User: I'd like to start from an arginine on one strand of AlgB, an alginate biosynthesis transcriptional regulatory protein from Nereida. A nanobody sits over it, with an acid and two aromatic side chains close by. Numbering simply runs along each chain.
Target sequence: MDVLVLEDSQELRQVWCDFLEDEGHAVTAVDNAESAMAAMHEQPYDLLMLDLHLERGTSIGVSHYARTALPDCRIIMITGERVFAHGNHMAEMPGVDWLLRKPVSLPDLAALIDYAAMSHSPKAERA
Starting nanobody: QVKLEESGGGLVQAGGSLRLSCAASGSDVSSLQTGWFRQAPGKEREFVADITPGIGIKYYADSVKGRFTIYRDNYKNTVYLQMNSLKPEDTAVYYCNANKYYDGVDYWGQGTQVTVSS
What holds the two together at the outset?

Reply: The arginine is the target's R101. The binder's D50, in CDR2, forms a salt bridge with it, while F47 and Y59 lie against it. Further along CDR2, I55 and I57 meet a greasy patch on the target built around L112, and P53 rests on W98. CDR3 covers the loops near M90 and D97. No nanobody here has been made or assayed; the structures and the effects on binding are all computed.

User: Take CDR2 first, with I57->T. I57 touches the target's L100, D108 and L112. What happens with threonine there?

Reply: The substitution is strongly disfavored by the calculation, so the starting nanobody remains the working design. The model finds no placement it trusts, which leaves no new contacts to read. A likely reason is polarity: threonine is smaller and less greasy than isoleucine, and L100 and L112 offer it little in return.

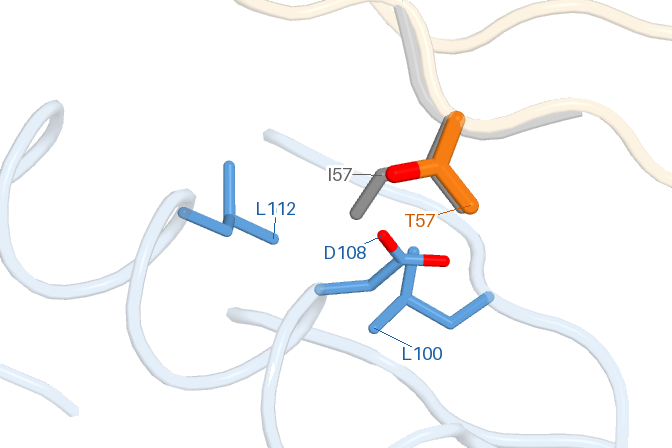
I57->T laid onto the earlier design's pose, near the target's L100, D108 and L112, with the old side chain in gray, the new one in orange and the target in blue. Throughout, dashed lines are the polar contacts of just the one model drawn; a bond that most other predictions lack is treated as absent in the text.

User: Next is Y59->E, also in CDR2. Y59 lies against the target's R101, so this puts an acid beside a base. How does it do?

Reply: The variant is less likely to bind, by the model, and is not carried forward. No dependable pose emerges. Charge alone would have suggested a good match with R101, so the contacts don't explain the result. Losing the aromatic ring may matter more than gaining the charge.

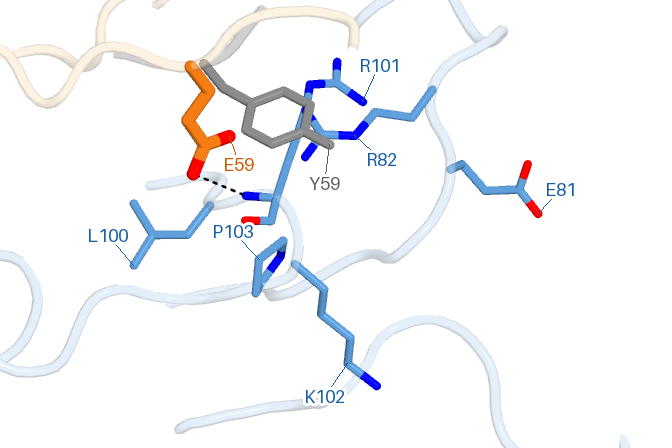
Y59->E near the target's E81, L100 and R101.

User: What about S31->G/T52->L/Y59->L? S31, in CDR1, has no steady contact with the target. T52, in CDR2, only grazes W98, L99 and L100, and Y59 still lies against R101.

Reply: Together they are predicted to diminish binding severely, and the working design stays as it was. Again the model can't settle the complex. Leucine at 59 removes the aromatic ring, as glutamate did, which may contribute, but three changes made at once can't be told apart.

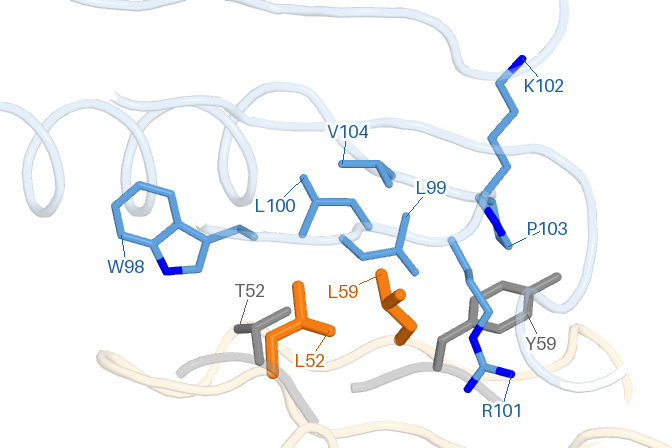
T52->L and Y59->L near the target's W98, L99, L100 and R101.

User: Move to CDR3 with N99->I. N99 sits against the target's M90. Does a greasier side chain suit that methionine?

Reply: This one underperforms in silico, so N99 stays. The pose is too uncertain to give new contacts. Isoleucine and methionine are both greasy and might have been expected to get along, so the old contact doesn't account for the drop. Perhaps a polar side chain is simply better tolerated here.

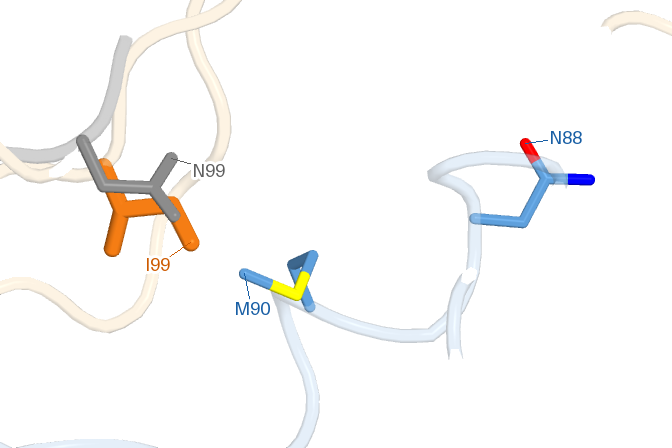
N99->I near the target's N88 and M90.

User: Then consider D28->T/I55->V/N99->L. D28, in CDR1, has no steady contact. I55, in CDR2, nestles against the target's A111, L112 and Y115, and N99 touches M90.

Reply: Binding is predicted to fall with this set, and none of it is kept. The model offers no reliable pose. Valine would fill the patch around L112 a little less than isoleucine, and leucine is another greasy replacement for N99. Either could contribute, but the variant doesn't separate them.

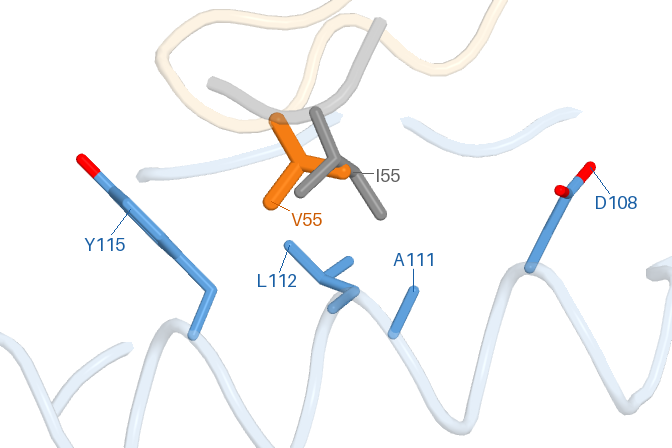
I55->V near the target's D108, A111, L112 and Y115.

User: Back to position 59 with Y59->H. The tyrosine's contact is still the target's R101. How does histidine compare?

Reply: Histidine is favored by the calculation, and Y59->H enters the working design. H59 touches both L100 and R101, and its side chain hydrogen-bonds to the backbone of R101. Histidine is smaller than tyrosine yet still aromatic and polar, which probably lets it keep the contact with R101 while adding the hydrogen bond.

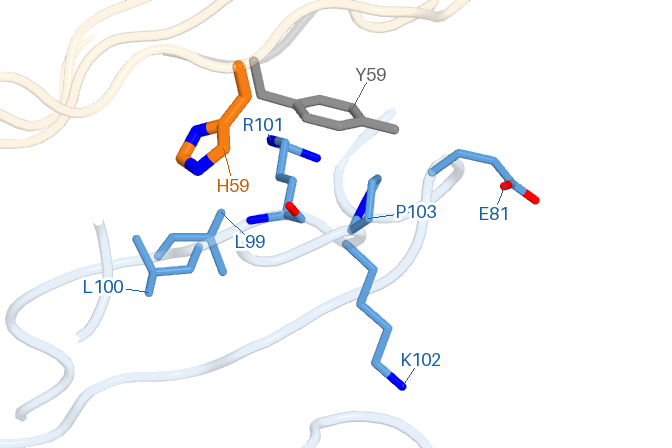
Y59->H near the target's L99, L100 and R101.

User: Now G54->F/I57->H/G104->F, on top of H59. G54, in CDR2, grazes the target's Y115. I57 touches L100, D108 and L112, and G104, in CDR3, grazes A91.

Reply: The combination is far less likely to bind, by the model, and is dropped. No believable pose comes out. Histidine at 57 is, like threonine, more polar than isoleucine, which may hurt beside L100 and L112. The two phenylalanines are also a large increase in size over glycine, so the blame can't be assigned.

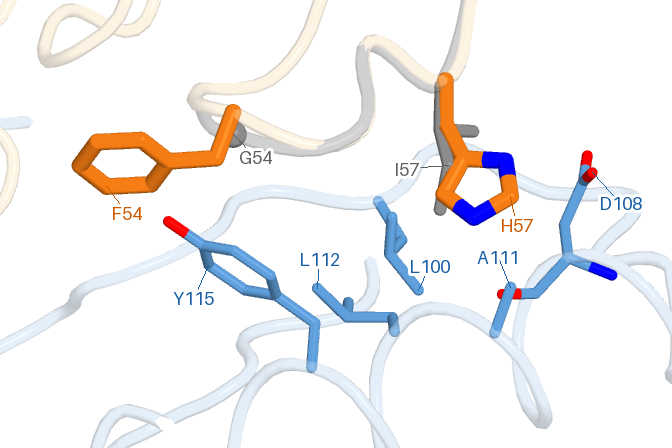
G54->F and I57->H laid onto the earlier design's pose, near the target's L100, D108, L112 and Y115.

User: Try Y101->L in CDR3. Y101 rests on the target's D97. What does leucine do there?

Reply: It outperforms the working design in silico and replaces it. L101 reaches V96, W98 and L99, a greasier set of neighbors than D97, and that match is the likely reason. Nearby, D50 lies closer against R101, and Y102 gains contact with R67 and backbone pairing with V96.

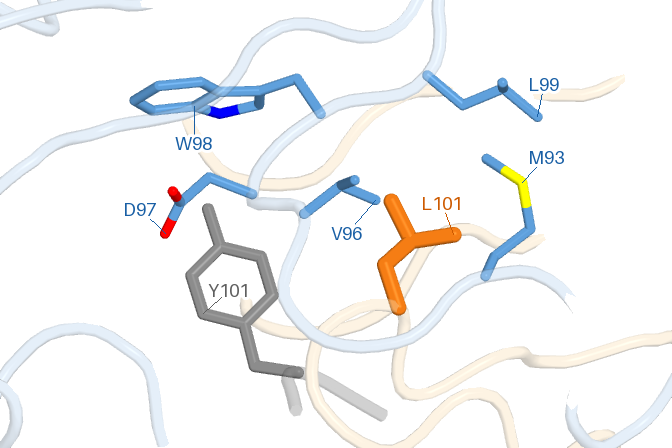
Y101->L, with the old binder laid onto the new pose, near the target's V96, D97, W98 and L99.

User: With L101 in place, what of I55->Y? I55 fits against the target's A111, L112 and Y115, and tyrosine would bring a ring to another ring.

Reply: Tyrosine is heavily disfavored by the calculation, so I55 remains. The model gives no pose worth reading. The simplest inference is size: tyrosine is much bulkier than isoleucine, and the patch may have no room for it.

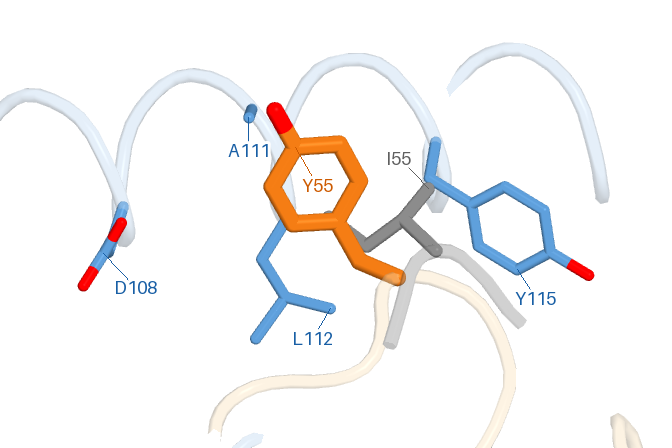
I55->Y near the target's A111, L112 and Y115.

User: Return to 101 with L101->D. The leucine now touches the target's V96, W98 and L99, and an acid would give that up.

Reply: Predicted binding hardly changes, and the working design keeps leucine. D101 forms a salt bridge with R126 and pairs by backbone with G95, but it also sits close to D97, a like charge. P53 gains a backbone hydrogen bond to W98, and Y102 trades its contacts with R67 and V96 for one with A127. The gains and losses plausibly cancel.

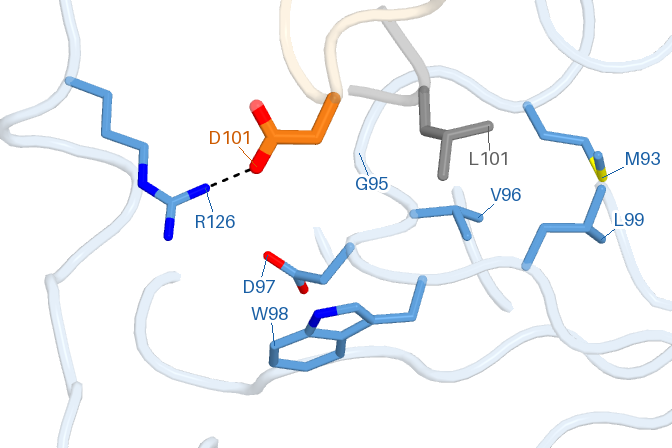
L101->D near the target's G95, D97, W98 and R126.

User: How about T52->K in CDR2? T52 does no more than graze the target's W98, L99 and L100.

Reply: The model expects a steep loss of binding, and T52 stays. No trustworthy pose results. Lysine is longer than threonine and charged, and neither trait suits a spot beside W98, L99 and L100. A light contact evidently doesn't mean a position is free to change.

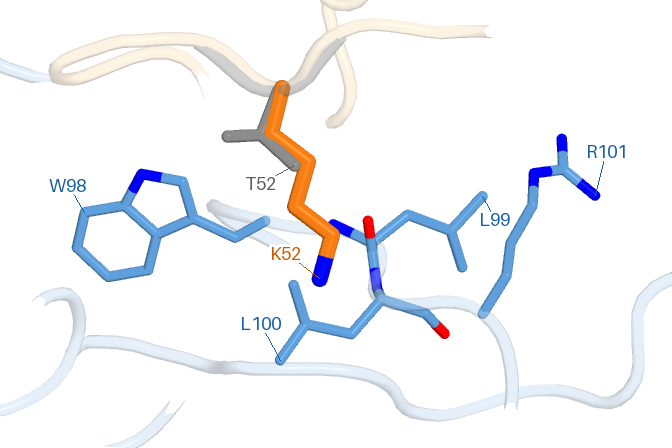
T52->K laid onto the earlier design's pose, near the target's W98, L99, L100 and R101.

User: In CDR3, consider D106->E. D106 just brushes the target's G87 and N88. Can one extra carbon matter?

Reply: Here it seems to: the substitution is predicted to boost binding, and E106 joins the working design. Its side chain hydrogen-bonds to the backbone of N88. The charge is unchanged, so the longer reach is the likely reason.

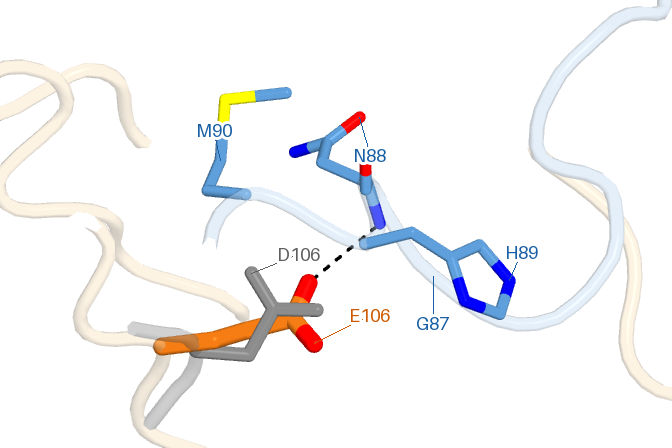
D106->E near the target's G87, N88 and M90.

User: Then N97->Y, close by in CDR3. N97 hydrogen-bonds to the target's N88.

Reply: Tyrosine is less likely to bind, by the model, and N97 is kept. Y97 makes only slight contact with R101, its bond to N88 is gone, and E106 loses its own hydrogen bond to the backbone of N88. A bulky ring in place of a small polar side chain probably disturbs this corner.

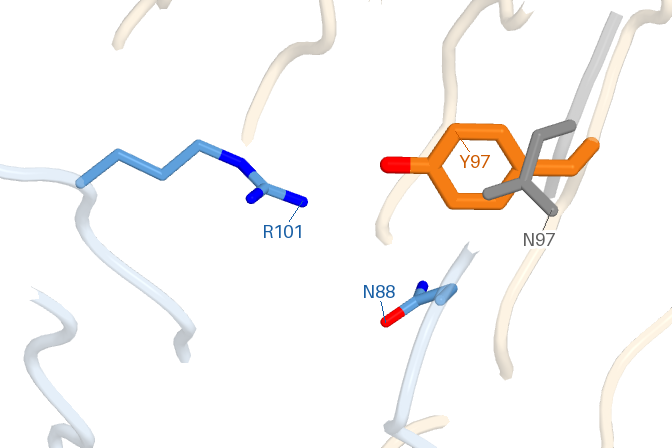
N97->Y near the target's N88 and R101.

User: Next, G54->R/G104->D/E106->R. G54 grazes the target's Y115, G104 pairs by backbone with A91, and the side chain of E106 bonds to the backbone of N88.

Reply: The trio is favored by the calculation, and all three are carried forward. R54 lies against Y115 and E125 and hydrogen-bonds to the backbone of E125. D104 forms a salt bridge with R67, hydrogen-bonds to H64 and to the backbone of G95, and touches M93. R106 gives up the N88 bond and rests on M93 instead. Some contacts of L101 and Y102 are lost, while N99 gains M93. The new charged and polar contacts likely outweigh the losses, though no single substitution can take the credit.

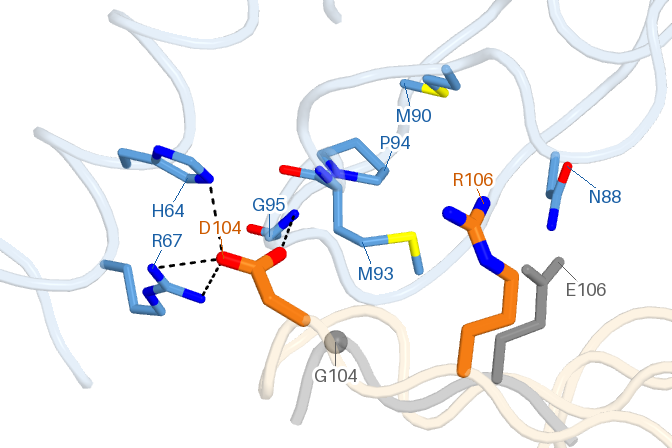
G104->D and E106->R near the target's H64, R67, M93 and G95.

User: What about Y102->R in CDR3? Y102 touches the target's R67, V96 and R126, bonds to R126, and makes backbone hydrogen bonds to R67 and V96.

Reply: Arginine underperforms in silico, and Y102 stays. R102 does gain a salt bridge with D97 and hydrogen bonds to the backbone of P71 and C73, but it sits near R67, a like charge, and its contact with R126 is gone. R54 also loses its hold on E125. Adding positive charge beside a target arginine is the probable cost.

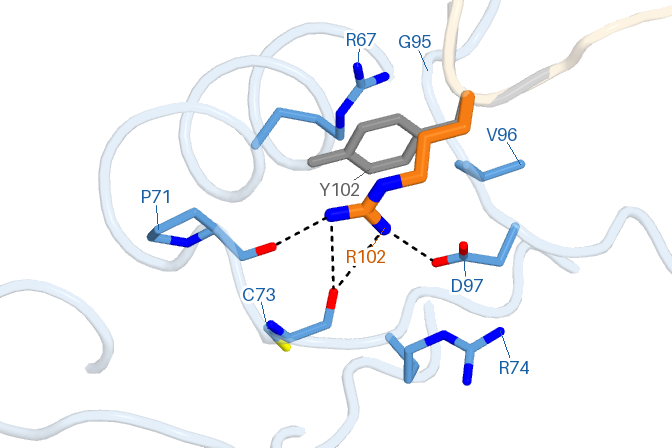
Y102->R near the target's R67, P71, C73 and D97.

User: Consider P53->M in CDR2. P53 rests on the target's W98 and makes a backbone hydrogen bond to it.

Reply: A large drop in binding is predicted, so the proline is retained. The model can't place the variant with any confidence. Methionine is greasy too, so greasiness alone evidently isn't enough; its longer side chain may fit less well than the compact proline.

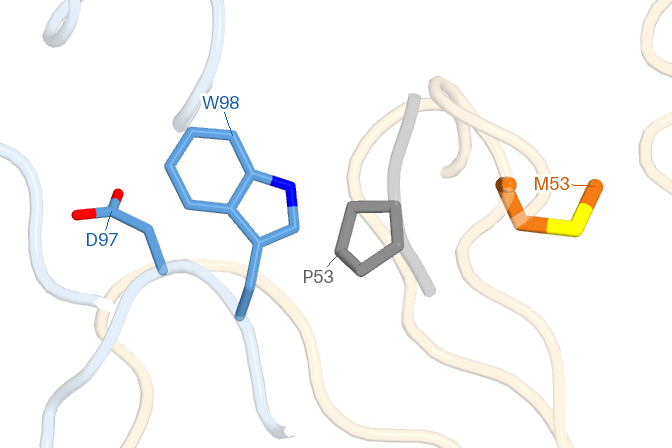
P53->M laid onto the earlier design's pose, near the target's D97 and W98.

User: And D50->P, back at the arginine we began with? D50 holds the target's R101 by a salt bridge.

Reply: Proline is very strongly disfavored by the calculation, and D50 remains. There is no reliable pose. Proline carries no charge, so it can't replace the salt bridge with R101, which is the likeliest reason.

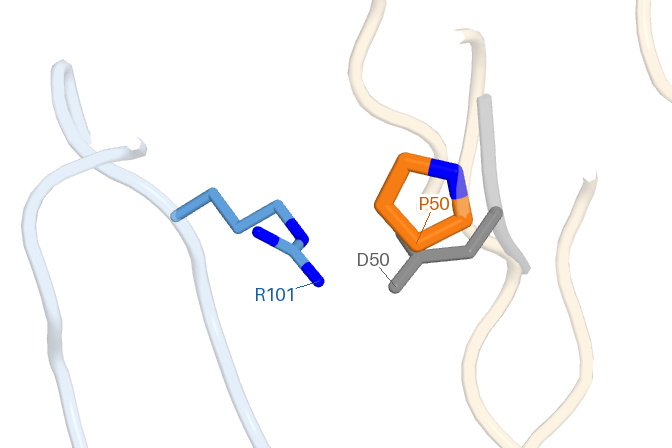
D50->P laid onto the earlier design's pose, near the target's R101.

User: Now Q33->I in CDR1. The side chain of Q33 hydrogen-bonds to the backbone of the target's L99 and also lies against that residue.

Reply: Isoleucine is far less likely to bind, by the model, and the working design keeps Q33. Once more the pose is unresolved. Isoleucine could still offer a greasy surface to L99, but its side chain can't hydrogen-bond, and that loss probably matters.

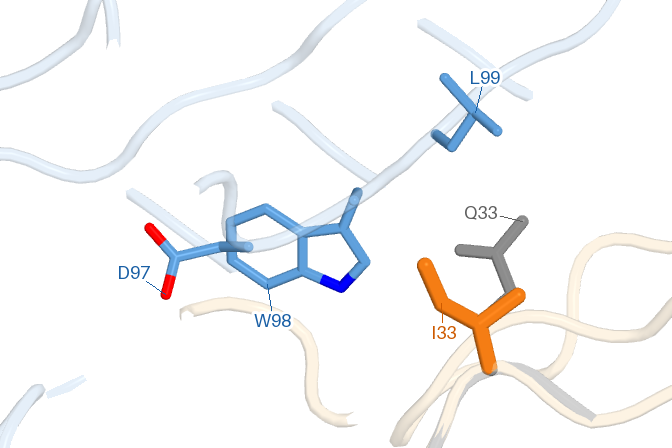
Q33->I laid onto the earlier design's pose, near the target's D97, W98 and L99.

User: Which sequence comes out best overall?

Reply: The working design that carries R54, H59, L101, D104 and R106. It is predicted to bind far better than the starting nanobody, and its modelled interface is confident.
Best design: QVKLEESGGGLVQAGGSLRLSCAASGSDVSSLQTGWFRQAPGKEREFVADITPRIGIKHYADSVKGRFTIYRDNYKNTVYLQMNSLKPEDTAVYYCNANKLYDDVRYWGQGTQVTVSS

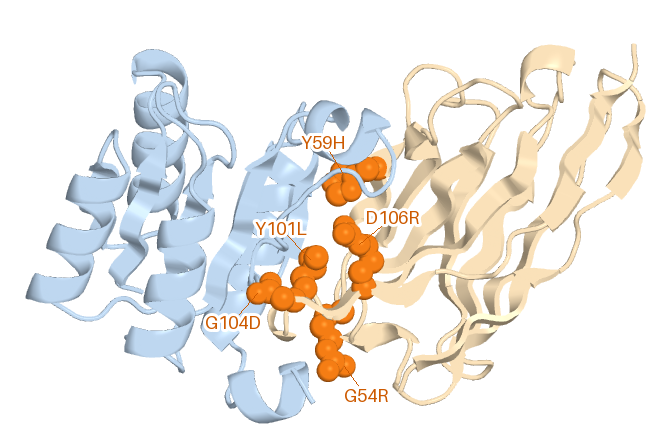
The whole final complex, with the target in pale blue, the binder in pale orange, and the side chains that differ from the start as orange spheres.

User: So what does this target want from a binder?

Reply: Around the target's R101, the predictions favor an acid at 50 and a polar aromatic at 59, with histidine ahead of tyrosine; glutamate does worse there, and leucine fails as part of a set. Next to the strand, they favor glutamine at 33 for its hydrogen bond to L99, proline at 53 against W98, and threonine at 52, where lysine is costly and leucine fares badly in company.

Against the patch around L112, positions 55 and 57 call for isoleucine. Tyrosine is too much at 55, and threonine is a poor choice at 57. Valine at 55 and histidine at 57 appear only in losing combinations, so the case against them is weaker.

In CDR3, leucine at 101 suits V96, W98 and L99, though aspartate is predicted to do about as well by other contacts. Tyrosine at 102 is preferred to arginine, which adds positive charge near R67. Asparagine is favored at 97 over tyrosine and at 99 over isoleucine, the latter for reasons the contacts leave unclear.

Arginine at 54, aspartate at 104 and arginine at 106 are favored as a set, reaching E125, R67 and M93 respectively; their separate worth is unknown. Before that set, glutamate at 106 was already favored over aspartate. In general, the predictions favor matching charge to opposite charge and greasy to greasy, and avoiding bulk or lost hydrogen bonds where the fit is already close.